# A minibinder and its interface with Mini-ribonuclease 3

The target is Mini-ribonuclease 3 from Pumilibacter.

Target sequence: MICENVNAFNSVTLAYIGDAVFSLYVRTRIALSAQYRTAELNSRVNKYVKATAQSAMLEKISALLTEEEADVVRRGRNCHTPAKAKNTGLMDYKRATALEALFGWLYLKGDTERLERLEALCMEAIQ

Starting binder sequence: GVASIIRTIIVILAEDFIEMVASKKFAGDEEDLYLMERRYERARAILKQNGLDDLADKLDKAYNQ

The predicted pose of the binder on its target:
Amino acid sequence: MICENVNAFNSVTLAYIGDAVFSLYVRTRIALSAQYRTAELNSRVNKYVKATAQSAMLEKISALLTEEEADVVRRGRNCHTPAKAKNTGLMDYKRATALEALFGWLYLKGDTERLERLEALCMEAIQ
Amino acid sequence: GVASIIRTIIVILAEDFIEMVASKKFAGDEEDLYLMERRYERARAILKQNGLDDLADKLDKAYNQ
């Protein structure tokens, strides 16, 4: 799907979609590497989709972002934070949300090649 | 339009999440439980932002049982 006015969506919506997008990518990569029982597959996927991991991923790819992508990240970092986020650390939550918003933005924009490149770099960043 | 498609995606993802939560008992370390809580809070917020309060109520019931 291609959306010509993807910048009209708020960061919570973008991050909501981006969580699903990145989770699918990660699950696919791990499932193609070996056969795992469902619980072990989920455990391995969670290593990449938890807030602390995504915060580190964002830091590692920050220098590679275009100006437009960096704007998406900045908006995502600044969106509303739920009260319970204090348990994970506010910065990690905000940075993880920003990364997910970037993935959702690229997905809705239809920039499949750029999305896959950044996803791959993110997984490599925490191996 | 695009806004209508995005709303449909929001509904589909939320219904899938609600079904998963209602049908399975989650066990894991603290980070696994925190990931589920993060997803719950975000799904709830986006449902309310889009006027989907009935679906948000279903989510609350499934998650807090």

Every structure and binding effect described here is a computational prediction, and none is a laboratory measurement.

## The binder's two helices

What do the swaps Ile10→Val, in the binder's first helix, and Arg42→Lys, in its second, do to the interaction with the target? They are predicted to loosen it. Both keep the character of the side chain while trimming it. Neither this candidate nor the start has a reliable placement on the target, so contacts cannot explain the loss, and the start remains the best design so far.

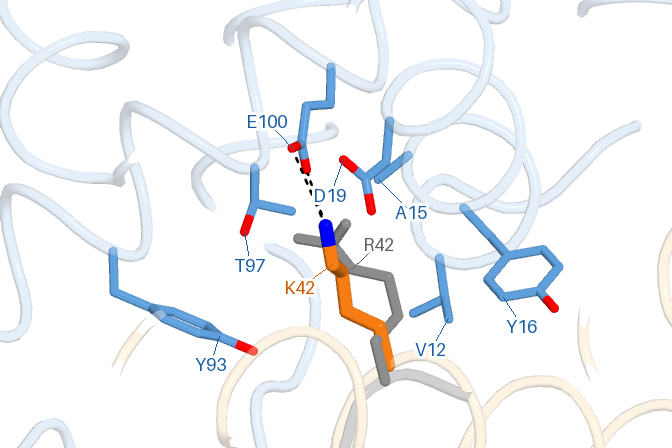
Arg42→Lys near the target's Tyr16, Asp19 and Glu100, with the old side chain gray, the new one orange and target residues blue. In every panel, a dashed line is a polar contact in that particular model; the text follows the consensus of the predictions, so the two can differ.

Does a candidate with Glu31→Pro and Arg38→Lys, both in the second helix, gain or lose affinity? It loses predicted affinity, and we discard it. Proline removes a charge and can disturb a helix, while lysine offers fewer hydrogen-bond donors than arginine. With the binding position still unresolved, we cannot blame either.

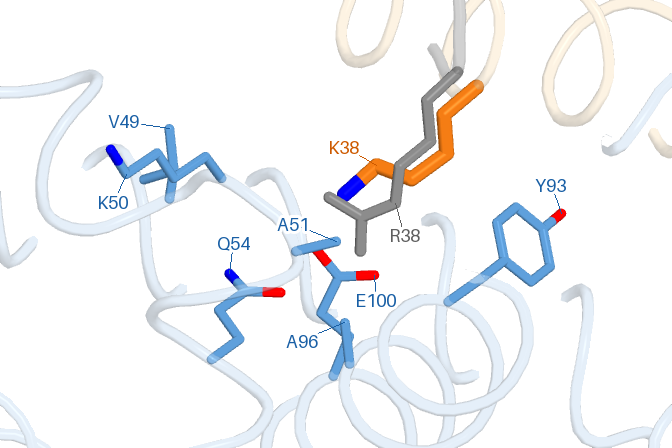
Arg38→Lys with the target's Val49, Gln54, Tyr93 and Glu100.

What happens to binding when the binder carries Arg38→Leu alone? It deteriorates in the prediction. Here the loss belongs to one swap, which replaces a long, positive side chain with a shorter, hydrophobic one. There is again no trustworthy complex to show why, but we keep the arginine.

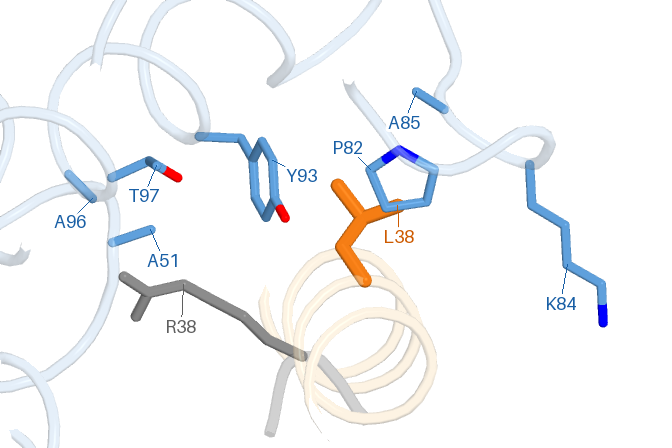
Arg38→Leu with the target's Ala51, Tyr93, Ala96 and Thr97.

## Around the target's N-terminus

Is Val2→Ser, at the tip of the first helix, an upgrade? Yes, a predicted upgrade, and it becomes the best design so far. The binder now takes up a well-defined position, with Ser2 grazing the target's Cys3, Glu4 and Phe9. A small polar residue may suit this loop, where backbone groups are available, although such light contact hardly explains the whole change.

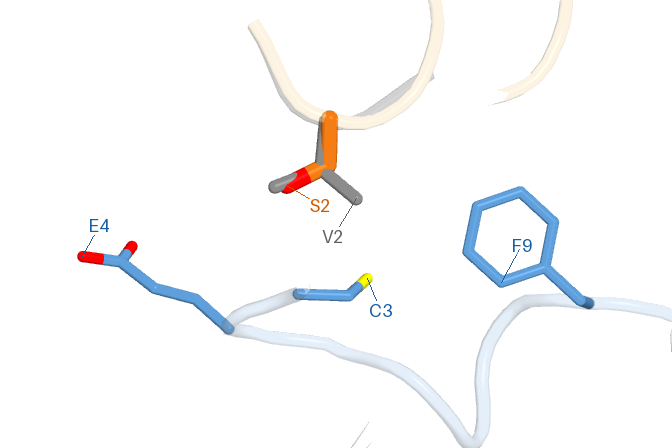
Val2→Ser beside the target's Cys3, Glu4 and Phe9.

Is Ile6→Val, a turn further along, bad news for binding? No, the prediction is good news, and we carry it forward. Isoleucine rests against the target's Phe9, Ile17 and Leu108; valine keeps Phe9 and Leu108 but lets go of Ile17. The binder's Leu35 also leaves the target's Asn46. Lost contacts do not explain a gain, though the smaller side chain may let the helix sit more comfortably on this hydrophobic patch.

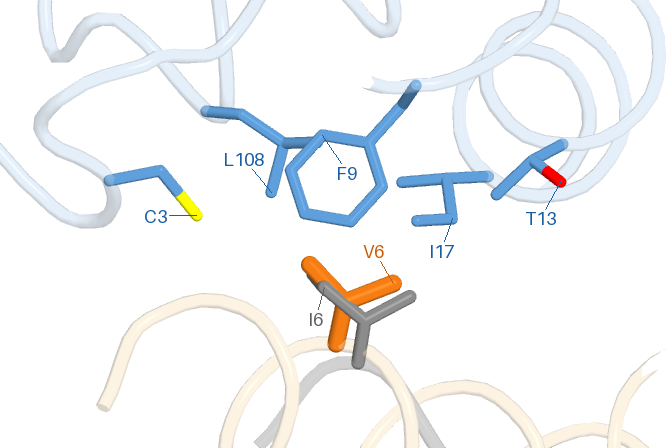
Ile6→Val with the target's Phe9, Ile17 and Leu108.

Would Ser2→Thr, together with Ala43→Glu in the second helix, hurt the binder's grip? Yes, predicted binding weakens sharply, and the candidate is dropped. Before these swaps, Ser2 touches the target's Cys3 and hydrogen-bonds to the backbone of its Glu4, while Ala43 lies against the target's Tyr16. Afterwards, the binder has no dependable placement. Threonine's branch could crowd the loop, or glutamate could be too large and charged beside the aromatic ring; the pair does not tell us which.

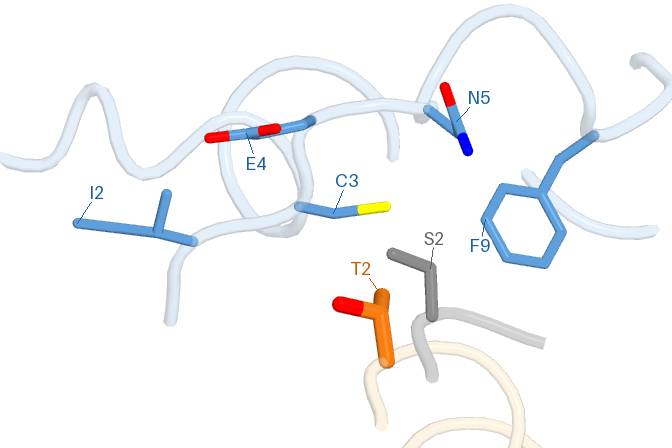
Ser2→Thr with the target's Cys3, Glu4 and Phe9.

## Along the second helix

What does Ala45→Ile, late in the second helix, do to the interaction? It tightens the modelled interaction, giving a new best design so far. Alanine makes no lasting contact, whereas isoleucine just reaches the target's Val12 and Pro82, and the binder's Leu35 returns to the target's Asn46. The longer hydrophobic side chain plausibly begins to cover nonpolar surface beyond alanine's reach.

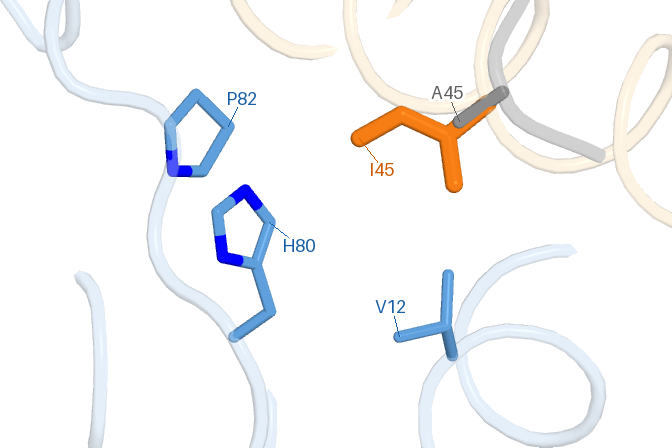
Ala45→Ile with the target's Val12, His80 and Pro82.

Does Ile46→Ala, next door, gain or lose affinity? Neither; computed affinity is about conserved, so Ile46 stays for now. Isoleucine covers the target's Val12, Thr13 and Tyr16, and alanine retains only Tyr16. The neighbors may compensate: the binder's Ile45 settles onto the target's Val12, and its Gln49 onto the target's Asn10. The binder's Arg42, meanwhile, moves a hydrogen bond from the backbone of the target's Ala15 to Thr97.

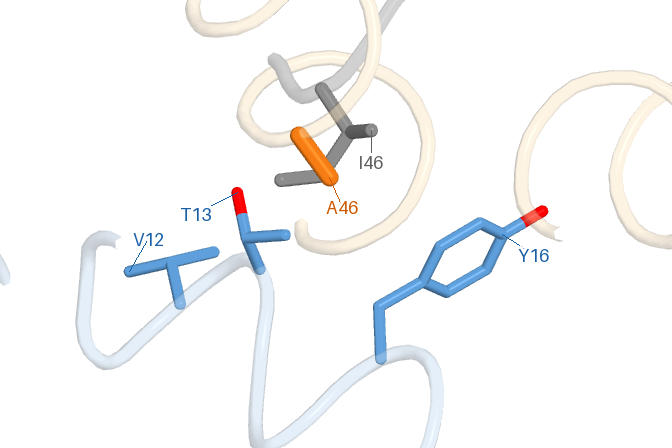
Ile46→Ala facing the target's Val12, Thr13 and Tyr16.

What happens to binding with Ser4→Glu in the first helix and Tyr34→Asp in the second? It is expected to improve, and both swaps are kept. Position 4 has no persistent target contact either way. Tyr34 only brushes the target's Asn87, but aspartate nestles against Ala85 and Asn87 and hydrogen-bonds to the backbone and side chains of Asn87 and Thr88. The binder's Arg42 also gains packing on the target's Val12 and a salt bridge to Asp19, while losing its bond to the Ala15 backbone. A side chain smaller than tyrosine may fit the loop better, though neither swap is tested alone.

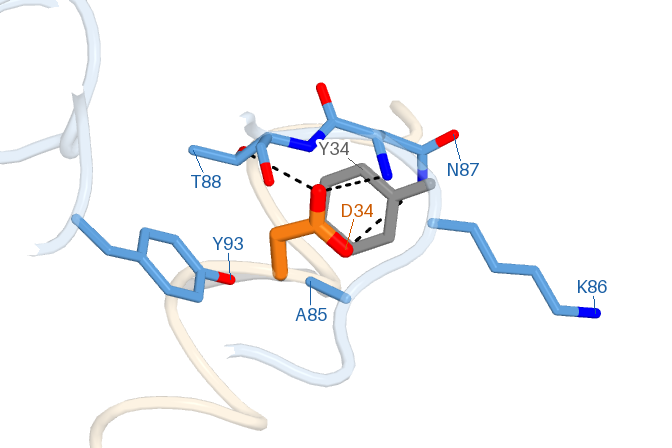
Tyr34→Asp with the target's Ala85, Asn87 and Thr88.

Is the pair Arg42→Lys and Ile46→Ala an upgrade? Yes, by prediction, and it becomes the best design so far. Lysine preserves arginine's packing on the target's Val12, Ala15 and Tyr16 and its salt bridges to Asp19 and Glu100, and it also presses against Asp19. Alanine again retains only Tyr16. The binder's Ile5, Arg38 and Arg39 gain packing on the target's Cys3, Ala51 and Asp19, respectively, although the binder's Gln49 loses a hydrogen bond to the target's Asn10.

Slimmer side chains may let the helix settle closer. Recall that Ile46→Ala alone was neutral and Arg42→Lys belonged to a losing pair, so their value may depend on the rest of the binder.

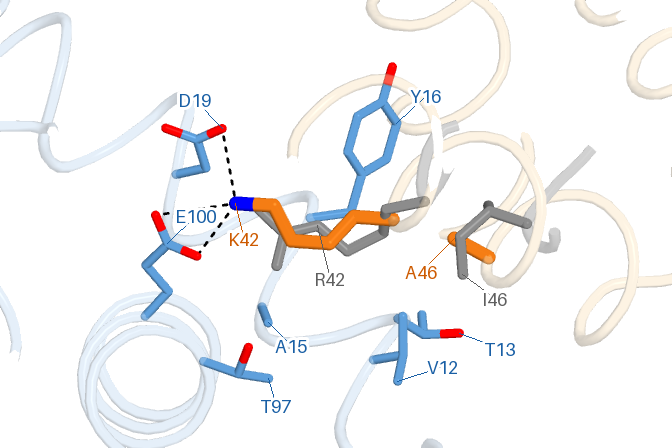
Arg42→Lys and Ile46→Ala with the target's Val12, Tyr16, Asp19 and Glu100.

## The connecting loop and the helix that follows

Is Asp29→Glu, in the loop between the binder's helices, bad news? It is predicted to be neither good nor bad, and we leave it out. Aspartate skims the target's Asn42 and Asn46, while the longer glutamate forms a salt bridge with the target's Arg27. A new ion pair need not pay, perhaps because both charges are already well solvated by water.

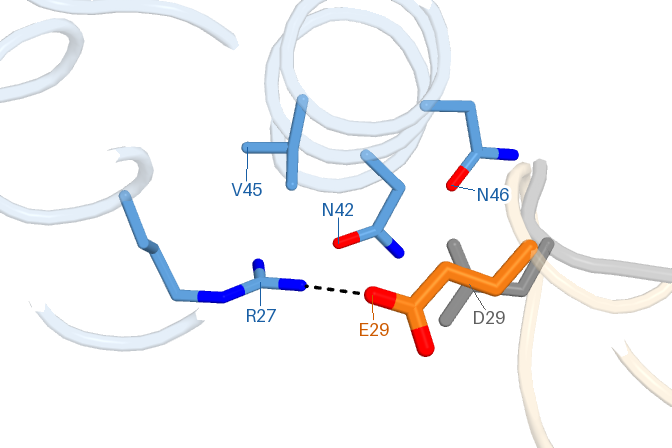
Asp29→Glu with the target's Arg27, Asn42 and Asn46.

Would Leu35→Ile, in the second helix, hurt the grip? No, modelled binding holds steady, and leucine stays. Both isomers lean on the target's Asn46 and Val49. Isoleucine adds Lys50, but the binder's Arg39 stops packing against the target's Asp19. Either hydrophobic shape appears to serve.

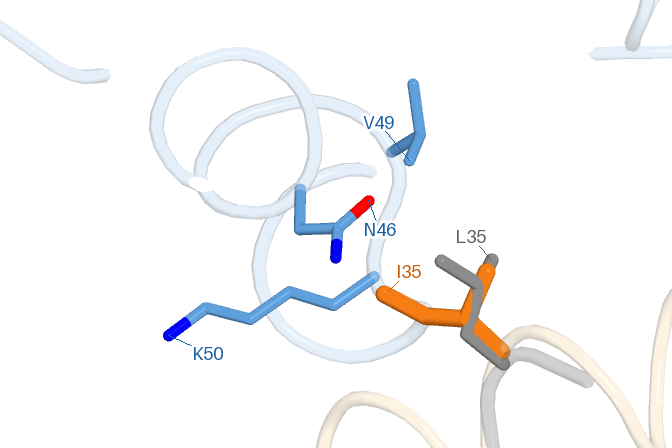
Leu35→Ile against the target's Asn46, Val49 and Lys50.

What does Glu41→Gln, midway along that helix, do to the interaction? Nothing notable is predicted, so the swap is not adopted. Both side chains rest on the target's Pro82. Their shapes are similar and proline has no charge to pair with, which suggests that the negative charge matters little here.

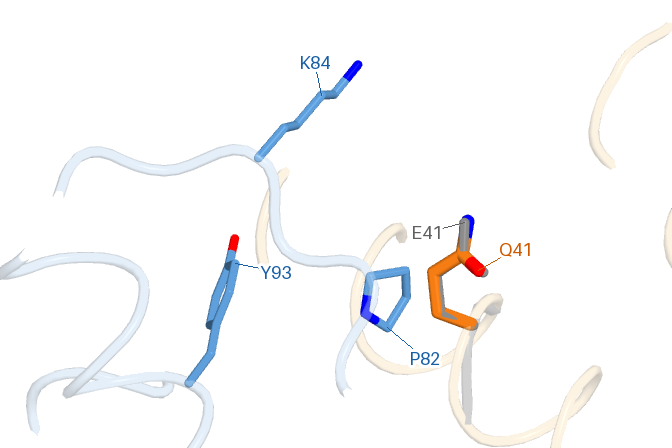
Glu41→Gln beside the target's Pro82, Lys84 and Tyr93.

Does a candidate with Glu31→Asp and Ala43→Gly, both in the second helix, gain or lose affinity? It gains predicted affinity and takes over as the best design so far. Glu31 has no regular partner, but the shorter aspartate makes a salt bridge with the target's Lys50. Glycine reduces alanine's packing on the target's Tyr16 to a slight touch. The binder's Arg38 gains a hydrogen bond to the backbone of the target's Val49, and its Ala46 reaches the target's Thr13. The ion pair, the extra room by Tyr16, or both could be responsible.

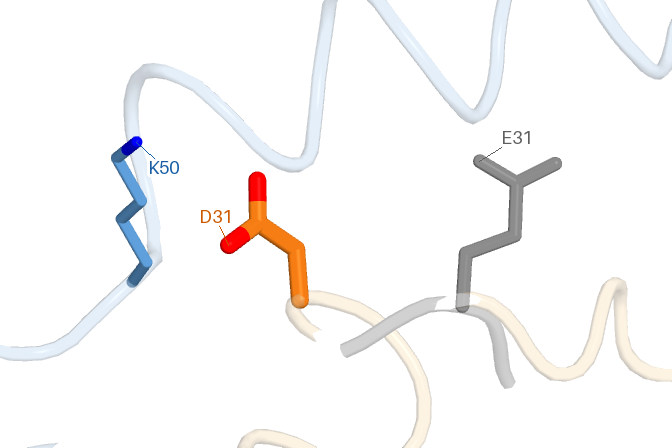
Glu31→Asp with the target's Lys50, the old binder laid onto the new pose.

What happens to binding with Glu30→Gln and Asp34→Ile, near the start of the second helix? It stays about level in the prediction, and we keep the acidic pair. Glu30 and Asp34 each touch and hydrogen-bond to the target's Asn87. Gln30 drifts out of contact, while Ile34 keeps only the packing. The binder's Arg38 also loses its hydrogen bonds to the target's Gln54 and Val49 backbone. The contacts do not explain why so much can go without penalty, but these bonds seem dispensable.

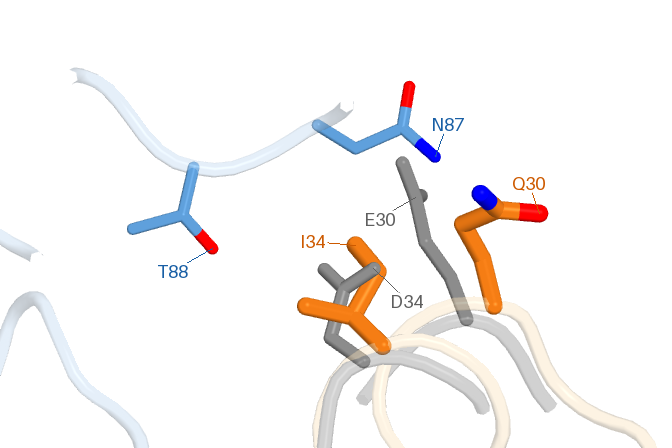
Asp34→Ile and Glu30→Gln with the target's Asn87 and Thr88.

## Facing the target's Val12 and Tyr16

Is Glu37→Asp with Ala46→Arg, both in the second helix, an upgrade? No, it is a large predicted downgrade, and we reject it. Glu37 has only a glancing contact with the target's Lys84, whereas Ala46 sits against the target's Thr13 and Tyr16. After the swaps, the binder can no longer be placed with confidence. Forcing a long, charged arginine into that close contact is the likelier cause, though it is not isolated.

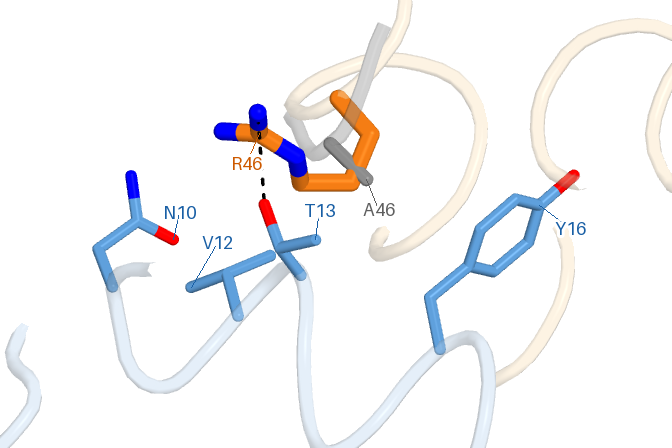
Ala46→Arg with the target's Val12, Thr13 and Tyr16.

Are Val11→Thr in the first helix and Lys42→His in the second bad news? Neither good nor bad, by prediction, so the best design so far stands. Position 11 stays clear of the target. Histidine gives up lysine's salt bridges to the target's Asp19 and Glu100 and its packing on Ala15 and Asp19. It keeps Val12 and Tyr16, adds packing on Thr97, and hydrogen-bonds to Tyr93 and Thr97. This site apparently accepts different polar partnerships from a side chain that also packs.

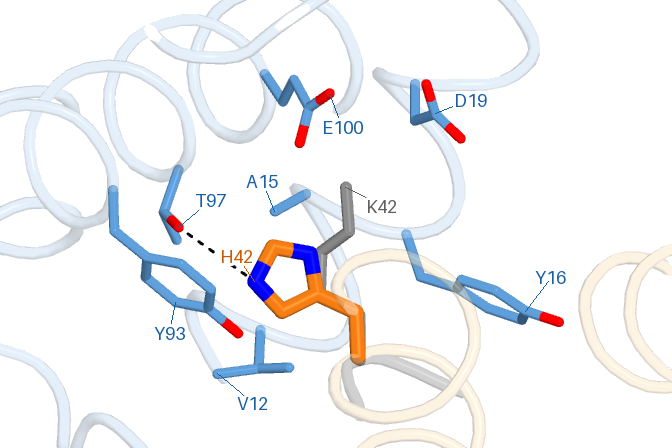
Lys42→His among the target's Tyr16, Asp19, Tyr93, Thr97 and Glu100.

Would Arg39→Trp and Ala46→Ser, both in the second helix, hurt the grip? Yes, they are expected to weaken it, and neither is kept. Arg39 lies against the target's Asp19, forms a salt bridge with it and hydrogen-bonds to Ser23; tryptophan trades all this for packing on Tyr16. Ser46 retains alanine's contacts with the target's Thr13 and Tyr16 and adds a hydrogen bond to the Val12 backbone. The binder's Arg38 loses its bond to the backbone of the target's Val49. Losing Arg39's polar partners seems the stronger explanation, but serine could share the blame.

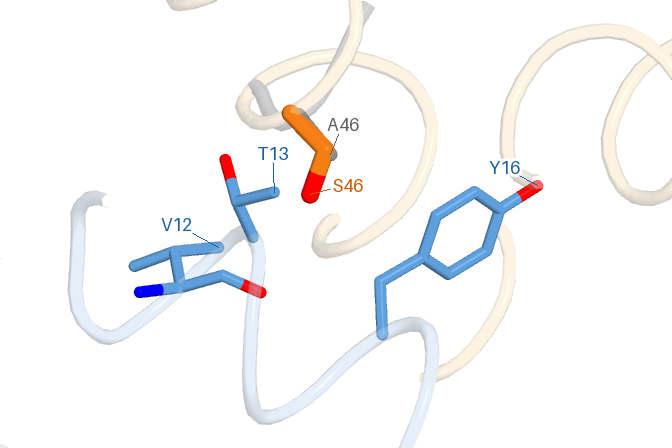
Ala46→Ser with the target's Val12, Thr13 and Tyr16.

What does Ile45→Phe do to the interaction? Nothing notable; the modelled interaction holds, and isoleucine stays. Both side chains cover the target's Val12 and His80, while the binder's Gln49 loses its hydrogen bonds to the target's Thr13. Once a hydrophobic side chain reaches this surface, further bulk seems to add little.

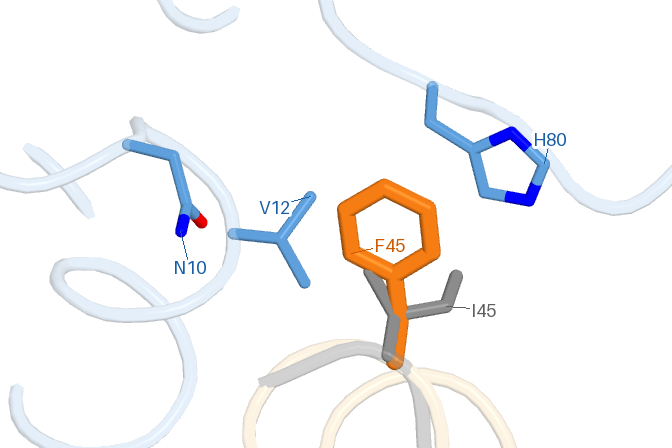
Ile45→Phe with the target's Asn10, Val12 and His80.

## The whole interface

The best design overall is the candidate that introduces Glu31→Asp and Ala43→Gly. It also carries Val2→Ser, Ser4→Glu, Ile6→Val, Tyr34→Asp, Arg42→Lys, Ala45→Ile and Ile46→Ala. It is predicted to bind far better than the start, through a confidently modelled interface.

Final binder sequence: GSAEIVRTIIVILAEDFIEMVASKKFAGDEDDLDLMERRYEKGRIALKQNGLDDLADKLDKAYNQ

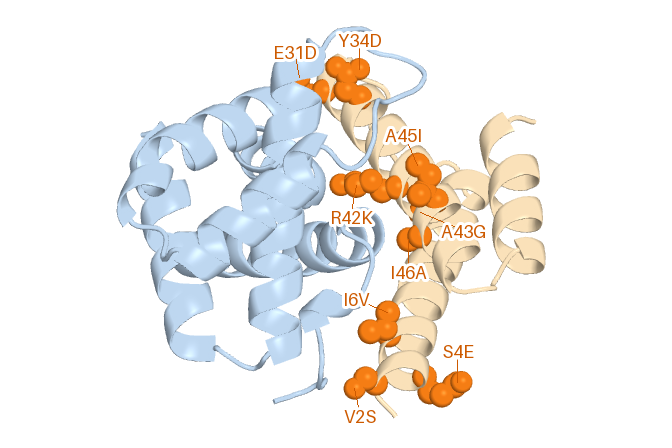
The final complex, with the target pale blue, the binder pale orange and the side chains that differ from the start as orange spheres.

So what does this target want? On the binder's first helix, the predictions favor a small polar Ser2 by the target's N-terminal loop, followed by aliphatic side chains. Val6 covers the target's Phe9 and Leu108, while the binder's Ile9, Ile10 and Leu13 spread over the target's Tyr16, Ile17 and Ala20.

On the second helix, they favor the long, basic Arg38, Arg39 and Lys42 opposite the target's Asp19 and Glu100, though histidine can serve at 42. Binder positions 35 and 45 suit hydrophobic residues, facing the target's Val49 and Val12, respectively. Short acidic residues at 31 and 34 complement the target's Lys50 and Asn87, although the hydrogen bonds to Asn87 appear optional.

The predictions also favor keeping binder positions 43 and 46 small and uncharged beside the target's Tyr16. They argue against trading Arg38 or Arg39 for a hydrophobic residue, and most strongly against large, charged side chains at 43 or 46, with the caution that all these warnings except the one for Arg38 come from paired swaps.